Biochemist: The surface this nanobody is modelled against is a stretch of beta strands and adjoining loops on a THAP4-like heme-binding beta-barrel domain-containing protein from Pseudomonadota.

The target sequence is: MFTLDQFRQLAFLQGRWTGDGPDGTPFFEEYAFVDASTLRSTRYADARFAEATDSSTVAFADGIVTSTWNGFSWRASAIGADAAAFEPVEAPSAFSWSRGPDDTLEVVQRWSDDQGRPQQYTLVLRRIRD

The starting nanobody is: EVQLQESGGGLVQAGGSLRLSCAASGSISSYIAVGWYRQAPGKQREVVAVISSDGKTLYVDSVKGRFTISRDNAKNTVYLQMNSLKPEDTAVYYCNVQGFLLGVGSEWGKGTLVTVSS

This is the structural model for those sequences.
């Protein structure tokens, strides 16, 4: 079980970020607390951060931290000041965040293929400074 | 770079069935999952069904028991069997290889229109 203070250690995520997807197409994402117990992830169309195209939430309730996106869900298994890990509840993969060098953020997704072999994909995000 | 082409849409009466296909130009096994999404006029695009690389399936509540997602890895093709169709299922249906919190790098194709008449 987590405390609210442990949940708020997700503050390392706050800000605006950009990265390149598997095909080299850039994406733009913002993490922000919308209240004391909710962190919102908002995907934007471009670097102007003006048109939101998707969103998800990470919420604290009753010692449990849950990430949700369009009816899919994950539960946190670890939260610290520079990393967090989530296991699937109703989702095809686990994921994690961790701070990397030079003000980067690593996002890893892990799953099993059709033969049970572990797979992963790592995405590196770079902070956009105002 | 994987390109996706949707097919199988059309006009069907309520209670009817359609089978959608999504053909990929290359291997999709490096992606977390493949999914079907839909966008009705005036609404945001929403997830419908997802199948992971290990075969696990997830469905939005409104289609559970009526829709079945499946994949044929040898053909790099994903299917959506839609049964007991309702007028509220009317939408453009899109295939996407990543549609989760970190689903990046996918382009949305033109989609395939499904129209369900009452």

Structural biologist: Every structure here, and every gain, loss or tie, is a computational estimate rather than a measurement. Nanobody numbering simply runs along the chain. Each variant is made from, and compared with, the best design so far, the incumbent.

Biochemist: The first variant has Ser30Gln and Ile32Leu in the binder's CDR1. Is it predicted to hold onto the target as well as before?

Structural biologist: Yes, about as well. Neither it nor the starting design can be placed reliably on the target, so there are no contacts to interpret. The start remains the incumbent.

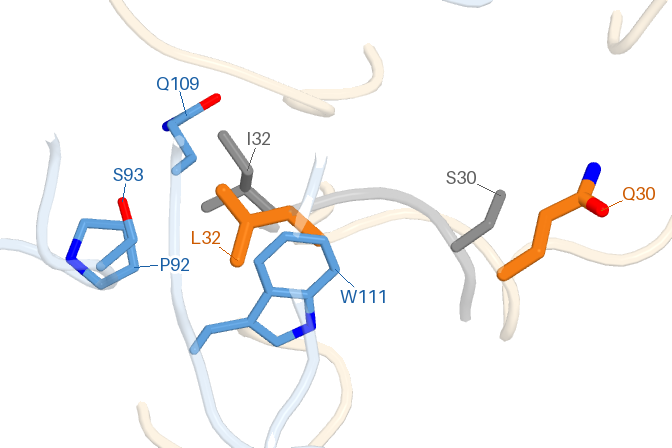
Ser30Gln and Ile32Leu with target Pro92, Ser93 and Trp111; old side chains are gray, new ones orange and target residues blue. The close-ups each come from a single predicted structure, whose polar contacts are dashed; the description keeps to bonds found in a majority of the models.

Biochemist: Val104, in CDR3, has no established partners either. Is the Val104Leu variant a stronger binder in the predictions?

Structural biologist: No, it binds about as well in the model, and the edit is not kept. The leucine does find a place against target Pro22, Phe27, Tyr121 and Leu123, but those contacts bring no evident advantage.

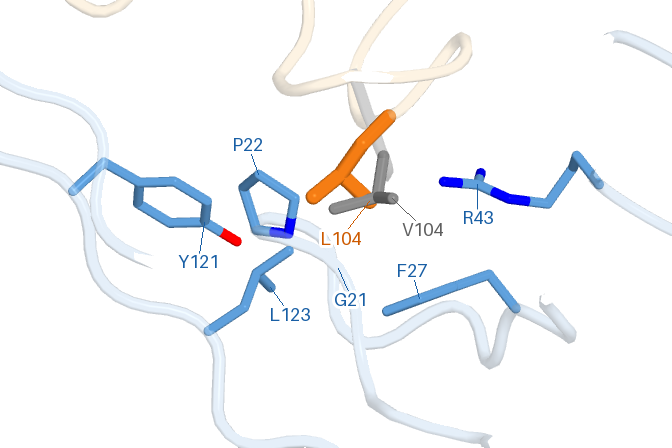
Val104Leu with target Pro22, Phe27, Tyr121 and Leu123.

Biochemist: Compare Leu58Glu, in CDR2, with the incumbent. Which is expected to bind more tightly?

Structural biologist: The incumbent, so leucine stays. The edit swaps a hydrophobic side chain for a negative one, but with both placements uncertain, no contact explains the loss.

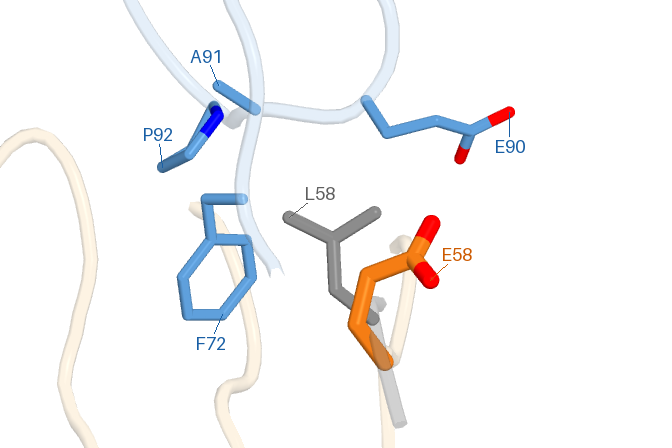
Leu58Glu with target Phe72, Glu90 and Ala91.

Biochemist: Do Leu58Asn and Leu102Met, in CDR2 and CDR3, together push the predicted affinity up or down?

Structural biologist: Neither direction, it seems. One adds a neutral amide and the other a flexible hydrophobic chain, yet the binder's position stays unresolved. Neither edit is carried forward.

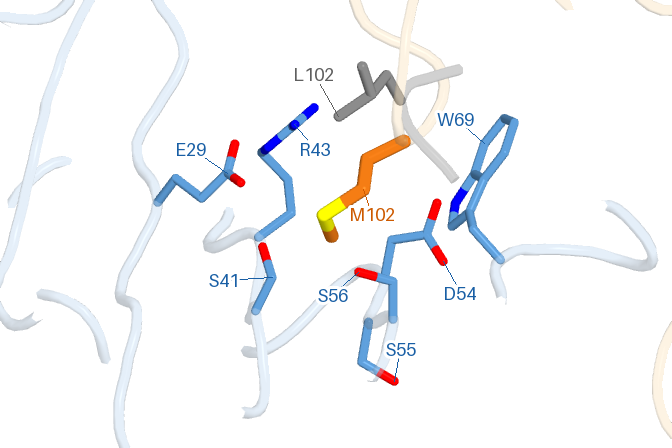
Leu102Met with target Arg43, Ser56 and Trp69, the old binder laid onto the new pose.

Biochemist: Binder Leu102 still has no defined contacts. Does Leu102Lys help or hurt?

Structural biologist: It helps predicted binding greatly, and this variant becomes the incumbent. The binder now has a well-defined position, with Lys102 hydrogen bonding to target Ser56 and Ser67 and lying against Trp69, Trp74 and Phe95. Lysine probably suits this mixed site because its hydrocarbon stem can rest on aromatic rings while its amine reaches hydroxyls. Leucine and methionine offer no such donor.

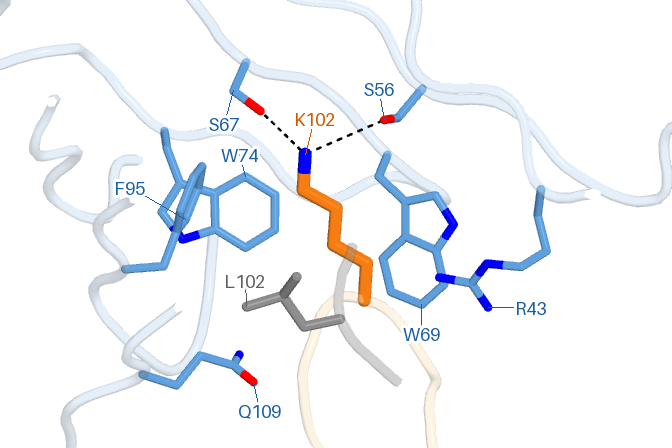
Leu102Lys with target Ser56, Ser67, Trp69, Trp74 and Phe95.

Biochemist: In that arrangement, binder Leu58 rests on target Glu90 and Ala91. Does the Leu58Asp variant hold on as well as before?

Structural biologist: No, it is predicted to hold on less well and is dropped. Aspartate puts a negative charge near target Glu90, and binder Ala33 loses touch with target Pro92, among other shifts. Repulsion is a likely cause, and would also fit the earlier glutamate result.

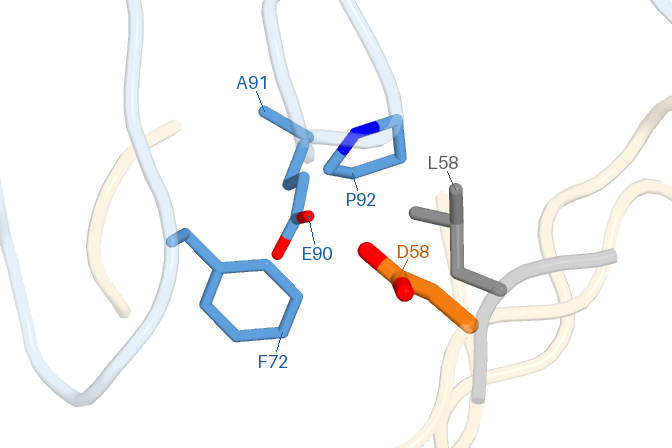
Leu58Asp with target Glu90, Ala91 and Pro92.

Biochemist: Binder Ala33 in CDR1 touches target Pro92. Binder Leu101 in CDR3 meets target Phe27, Val107 and Leu123, and its backbone bonds to Gln109. Is the variant with Ala33Val and Leu101Phe a stronger binder?

Structural biologist: No, it is predicted to be weaker, so the incumbent stands. The valine still touches Pro92, while the phenylalanine trades target Phe27 for Phe95 and Trp97. Binder Ile32 loses target Ser93. Added bulk may shift the fit, but this pair cannot show which edit is responsible.

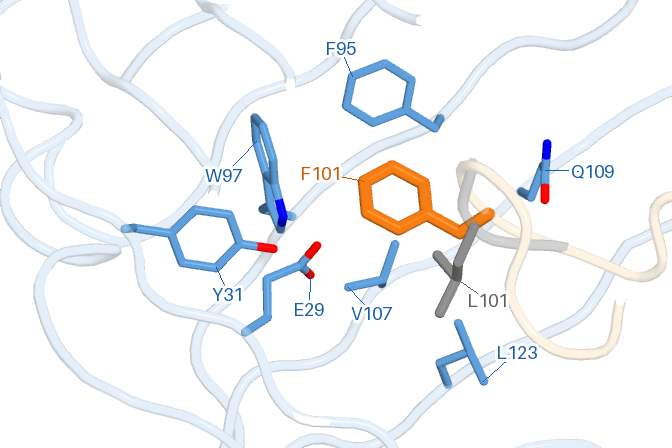
Leu101Phe with target Phe95, Trp97, Val107 and Leu123.

Biochemist: Binder Asp54 in CDR2 sits against target Ser112, their backbones hydrogen bonded. Which binds more tightly, Asp54Tyr or the incumbent?

Structural biologist: The incumbent, by prediction, and it stays. Tyrosine still touches Ser112, but the backbone bond disappears, as does the one between binder Ser53 and target Asp114. The large ring plausibly pushes this turn out of alignment.

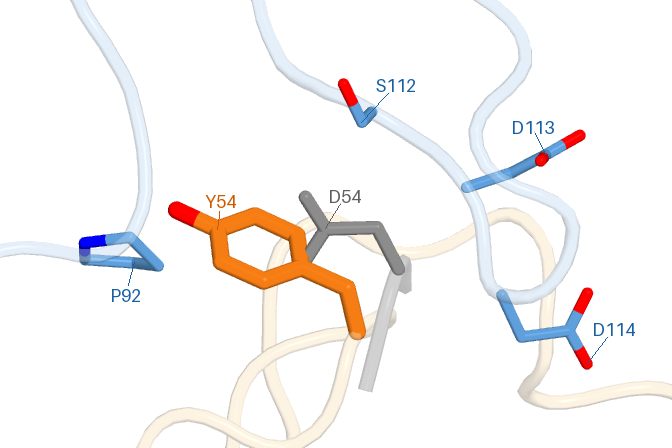
Asp54Tyr with target Ser112, Asp113 and Asp114.

Biochemist: Phe100 in CDR3 lies against target Pro22, Trp111 and Tyr121. Does Phe100Tyr move the computed affinity up or down?

Structural biologist: Neither, apparently, so phenylalanine remains. Tyrosine keeps those partners, and the backbone bond to target Gln109 passes from binder residue 101 to 100. The ring seems to do the work, with the hydroxyl merely tolerated.

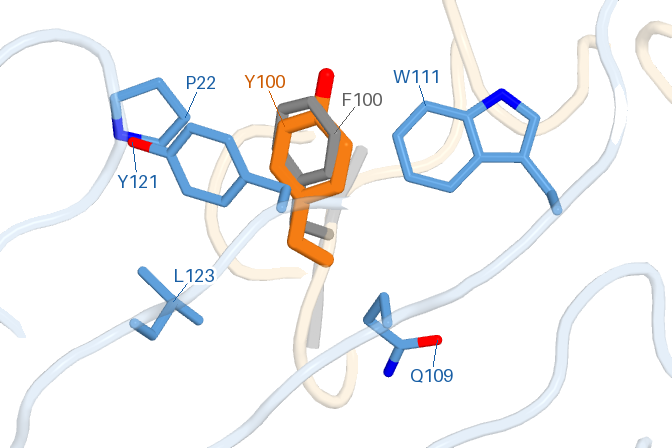
Phe100Tyr with target Pro22, Gln109, Trp111 and Tyr121.

Biochemist: Ile32 in CDR1 contacts target Pro92, Ser93, Gln109 and Trp111. Does Ile32Ala help or hurt?

Structural biologist: Neither, in the predictions, and it is not adopted. Alanine retains only Trp111, while binder Leu101 gains packing against target Phe95 and Gln109. Either that compensates, or the isoleucine contributes less than its reach suggests.

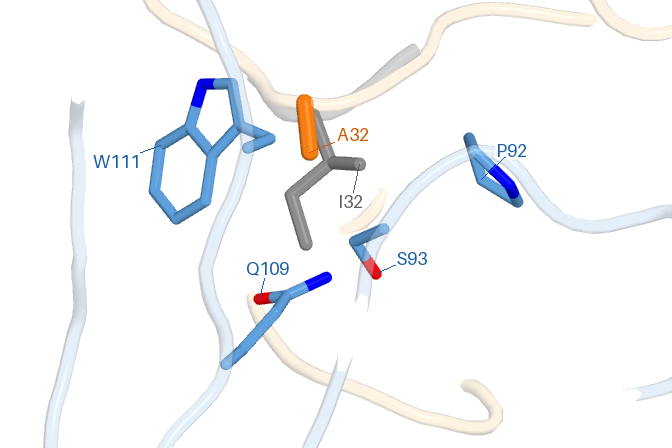
Ile32Ala with target Pro92, Ser93, Gln109 and Trp111.

Biochemist: Binder Lys102 bonds to target Ser56 and Ser67 amid those aromatic rings. Does Lys102Asp still hold on as well?

Structural biologist: No, its predicted hold is far weaker, and the binder can no longer be placed reliably. Aspartate is short, oppositely charged and unable to donate those hydrogen bonds, so it presumably replaces neither stem nor tip. Lysine stays.

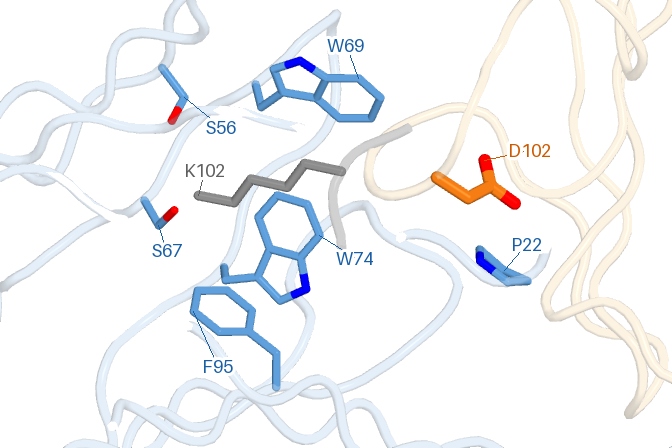
Lys102Asp laid onto the earlier design's pose, with target Ser56, Ser67 and Trp69.

Biochemist: Binder Val104 now touches target Phe27. Is Val104Ile a stronger binder?

Structural biologist: Yes, it is predicted to be stronger and becomes the incumbent. Isoleucine keeps Phe27 and reaches target Arg43 and Leu123, although binder Ile32 gives up target Pro92 and Ser93. The extra carbon probably fills spare room. Leucine brought no gain here, but it preceded Lys102, so either shape or context could explain the difference.

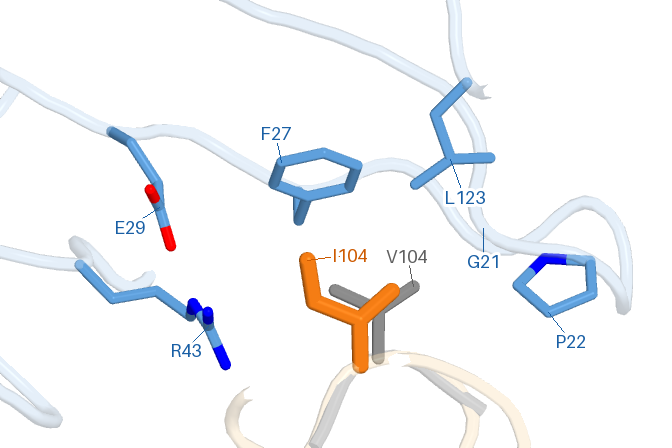
Val104Ile with target Phe27, Arg43 and Leu123.

Biochemist: Ser53 in CDR2 hydrogen bonds to target Trp111 and the backbones of Ser112 and Asp114. Ser106 in CDR3 has no lasting target contact. Which binds more tightly, the incumbent or Ser53Ala with Ser106Asp?

Structural biologist: The variant is predicted to, and both edits carry forward. Alanine keeps only the backbone bond to Asp114 and settles against target Asp113, while the new aspartate finds no regular partner. Binder Ile32 regains target Pro92, and binder Tyr37 meets target Phe72. The serine's hydroxyl bonds appear dispensable, though neither edit can be credited alone.

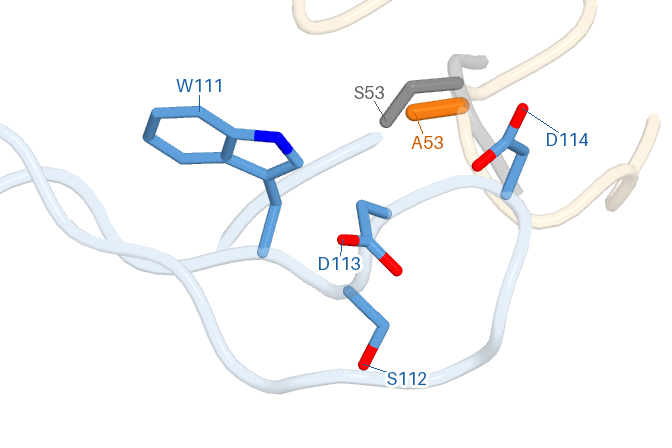
Ser53Ala with target Trp111, Ser112, Asp113 and Asp114.

Biochemist: Binder Leu101 now lies on target Trp74 and Phe95, still bonding to Gln109, and binder Gly103 just grazes target Arg43 and Trp69. Do Leu101Val and Gly103Ser help or hurt?

Structural biologist: They hurt predicted binding badly and are discarded. The valine loses Phe95, and the serine presses on Trp69. Between them, binder Lys102 loses target Ser67 and Trp74, while binder Phe100 leaves target Pro22. Shortening the leucine, replacing a flexible glycine, or both may distort the loop.

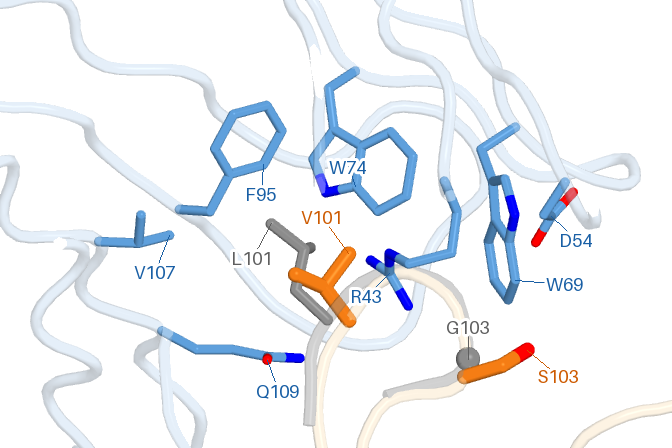
Leu101Val and Gly103Ser with target Arg43, Trp69, Trp74 and Phe95.

Biochemist: Beside that same leucine, binder Phe100 now contacts target Pro22, Val107, Gln109, Tyr121 and Leu123. Do Phe100Tyr and Leu101Gln push the expected affinity up or down?

Structural biologist: Down, so the incumbent stays. The tyrosine keeps only Pro22 and Tyr121. The glutamine hydrogen bonds to Gln109 but abandons target Trp74 and Phe95. Since tyrosine alone is neutral in an earlier design, I suspect the polar amide in an aromatic neighbourhood, though that edit is not isolated.

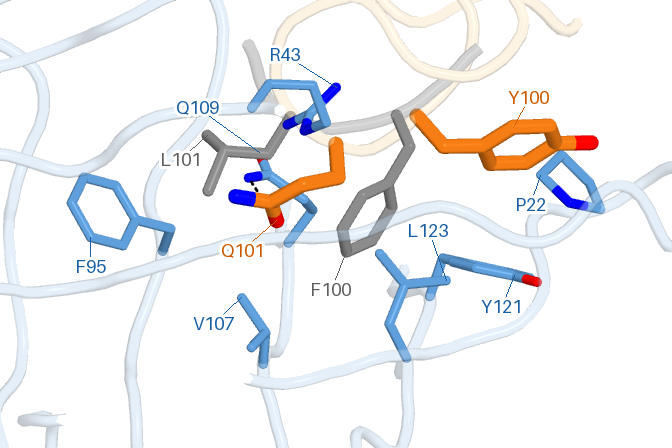
Phe100Tyr and Leu101Gln with target Pro22, Phe95, Gln109 and Tyr121.

Biochemist: Val34 in CDR1 has no consistent target contact, and binder Leu58 still rests on target Glu90 and Ala91. With Val34Ala and Leu58Ile, does the binder hold on as well?

Structural biologist: Yes, and even better by prediction, making this the incumbent. The isoleucine keeps the same partners and the alanine gains none. Binder Ile104 picks up target Leu123, while binder Lys102 loses its bond to target Ser67. These contacts do not clearly explain the gain or assign it to either edit.

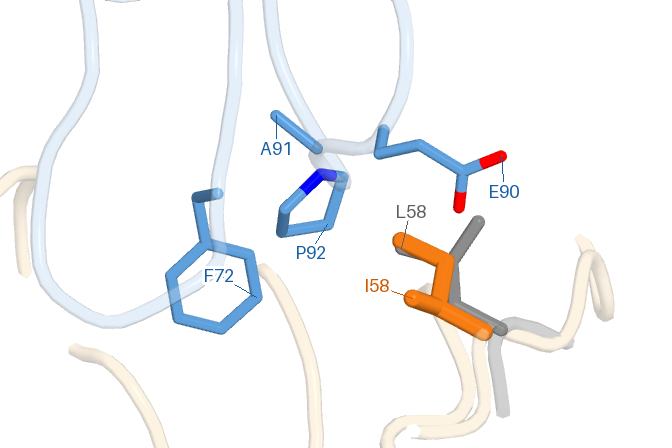
Leu58Ile with target Phe72, Glu90 and Ala91.

Biochemist: Here binder Leu101 touches target Phe95 and Gln109, with a backbone bond to the latter. Is Leu101Phe on its own a stronger binder?

Structural biologist: No, it is predicted to bind about as well, so leucine stays. The ring adds target Trp74 and Val107 but the backbone bond goes, perhaps an even trade. That casts some suspicion on Ala33Val in the earlier pair, although the surrounding design has changed.

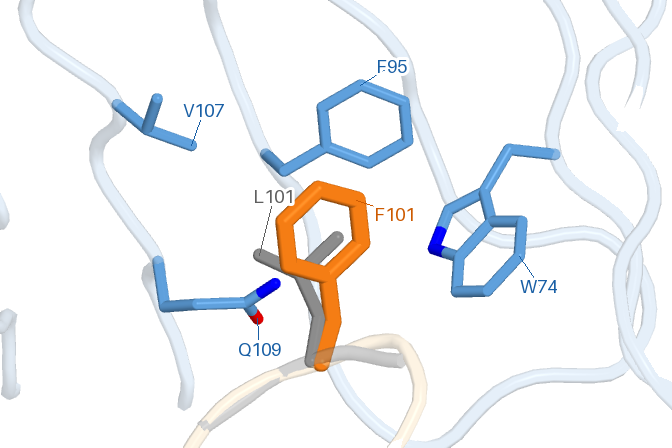
Leu101Phe with target Trp74, Phe95, Val107 and Gln109.

Biochemist: Which design comes out best overall?

Structural biologist: The one carrying Val34Ala, Ser53Ala, Leu58Ile, Leu102Lys, Val104Ile and Ser106Asp. It is predicted to bind far better than the start, with a confidently modelled interface.

Its sequence is: EVQLQESGGGLVQAGGSLRLSCAASGSISSYIAAGWYRQAPGKQREVVAVISADGKTIYVDSVKGRFTISRDNAKNTVYLQMNSLKPEDTAVYYCNVQGFLKGIGDEWGKGTLVTVSS

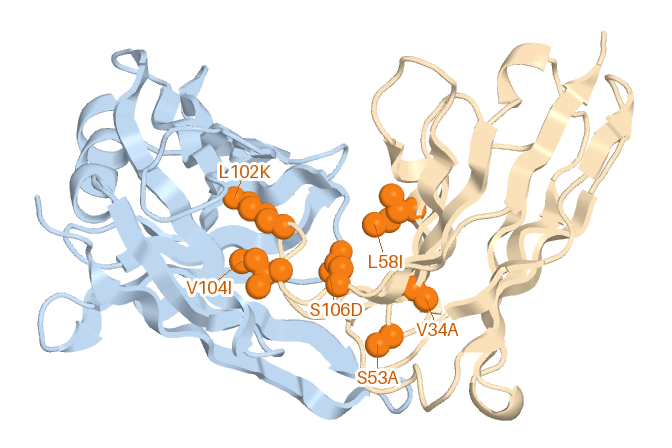
The whole final complex, with the target pale blue, the binder pale orange and side chains that differ from the start as orange spheres.

Biochemist: So what does this target want from a binder?

Structural biologist: The predictions favor an interface centred on CDR3, above all a lysine at 102, whose long stem and amine meet target Trp69 and Ser56. Around it they favor hydrophobic side chains: an aromatic ring at 100 against target Pro22 and Tyr121, leucine or phenylalanine at 101 against target Phe95, and isoleucine at 104 against target Phe27, Arg43 and Leu123.

CDR2 gives support, with alanine at 53 and aspartate at 54 beside target Asp113 and Ser112, and an uncharged residue such as isoleucine at 58. In CDR1, position 32 touches the target but tolerates trimming.

The predictions argue against aspartate at 102, an acid at 58 near target Glu90, and a bulky tyrosine at 54. Less certainly, because the evidence comes from paired edits, they favor keeping alanine at 33 and glycine at 103, and avoiding a shorter or polar side chain at 101.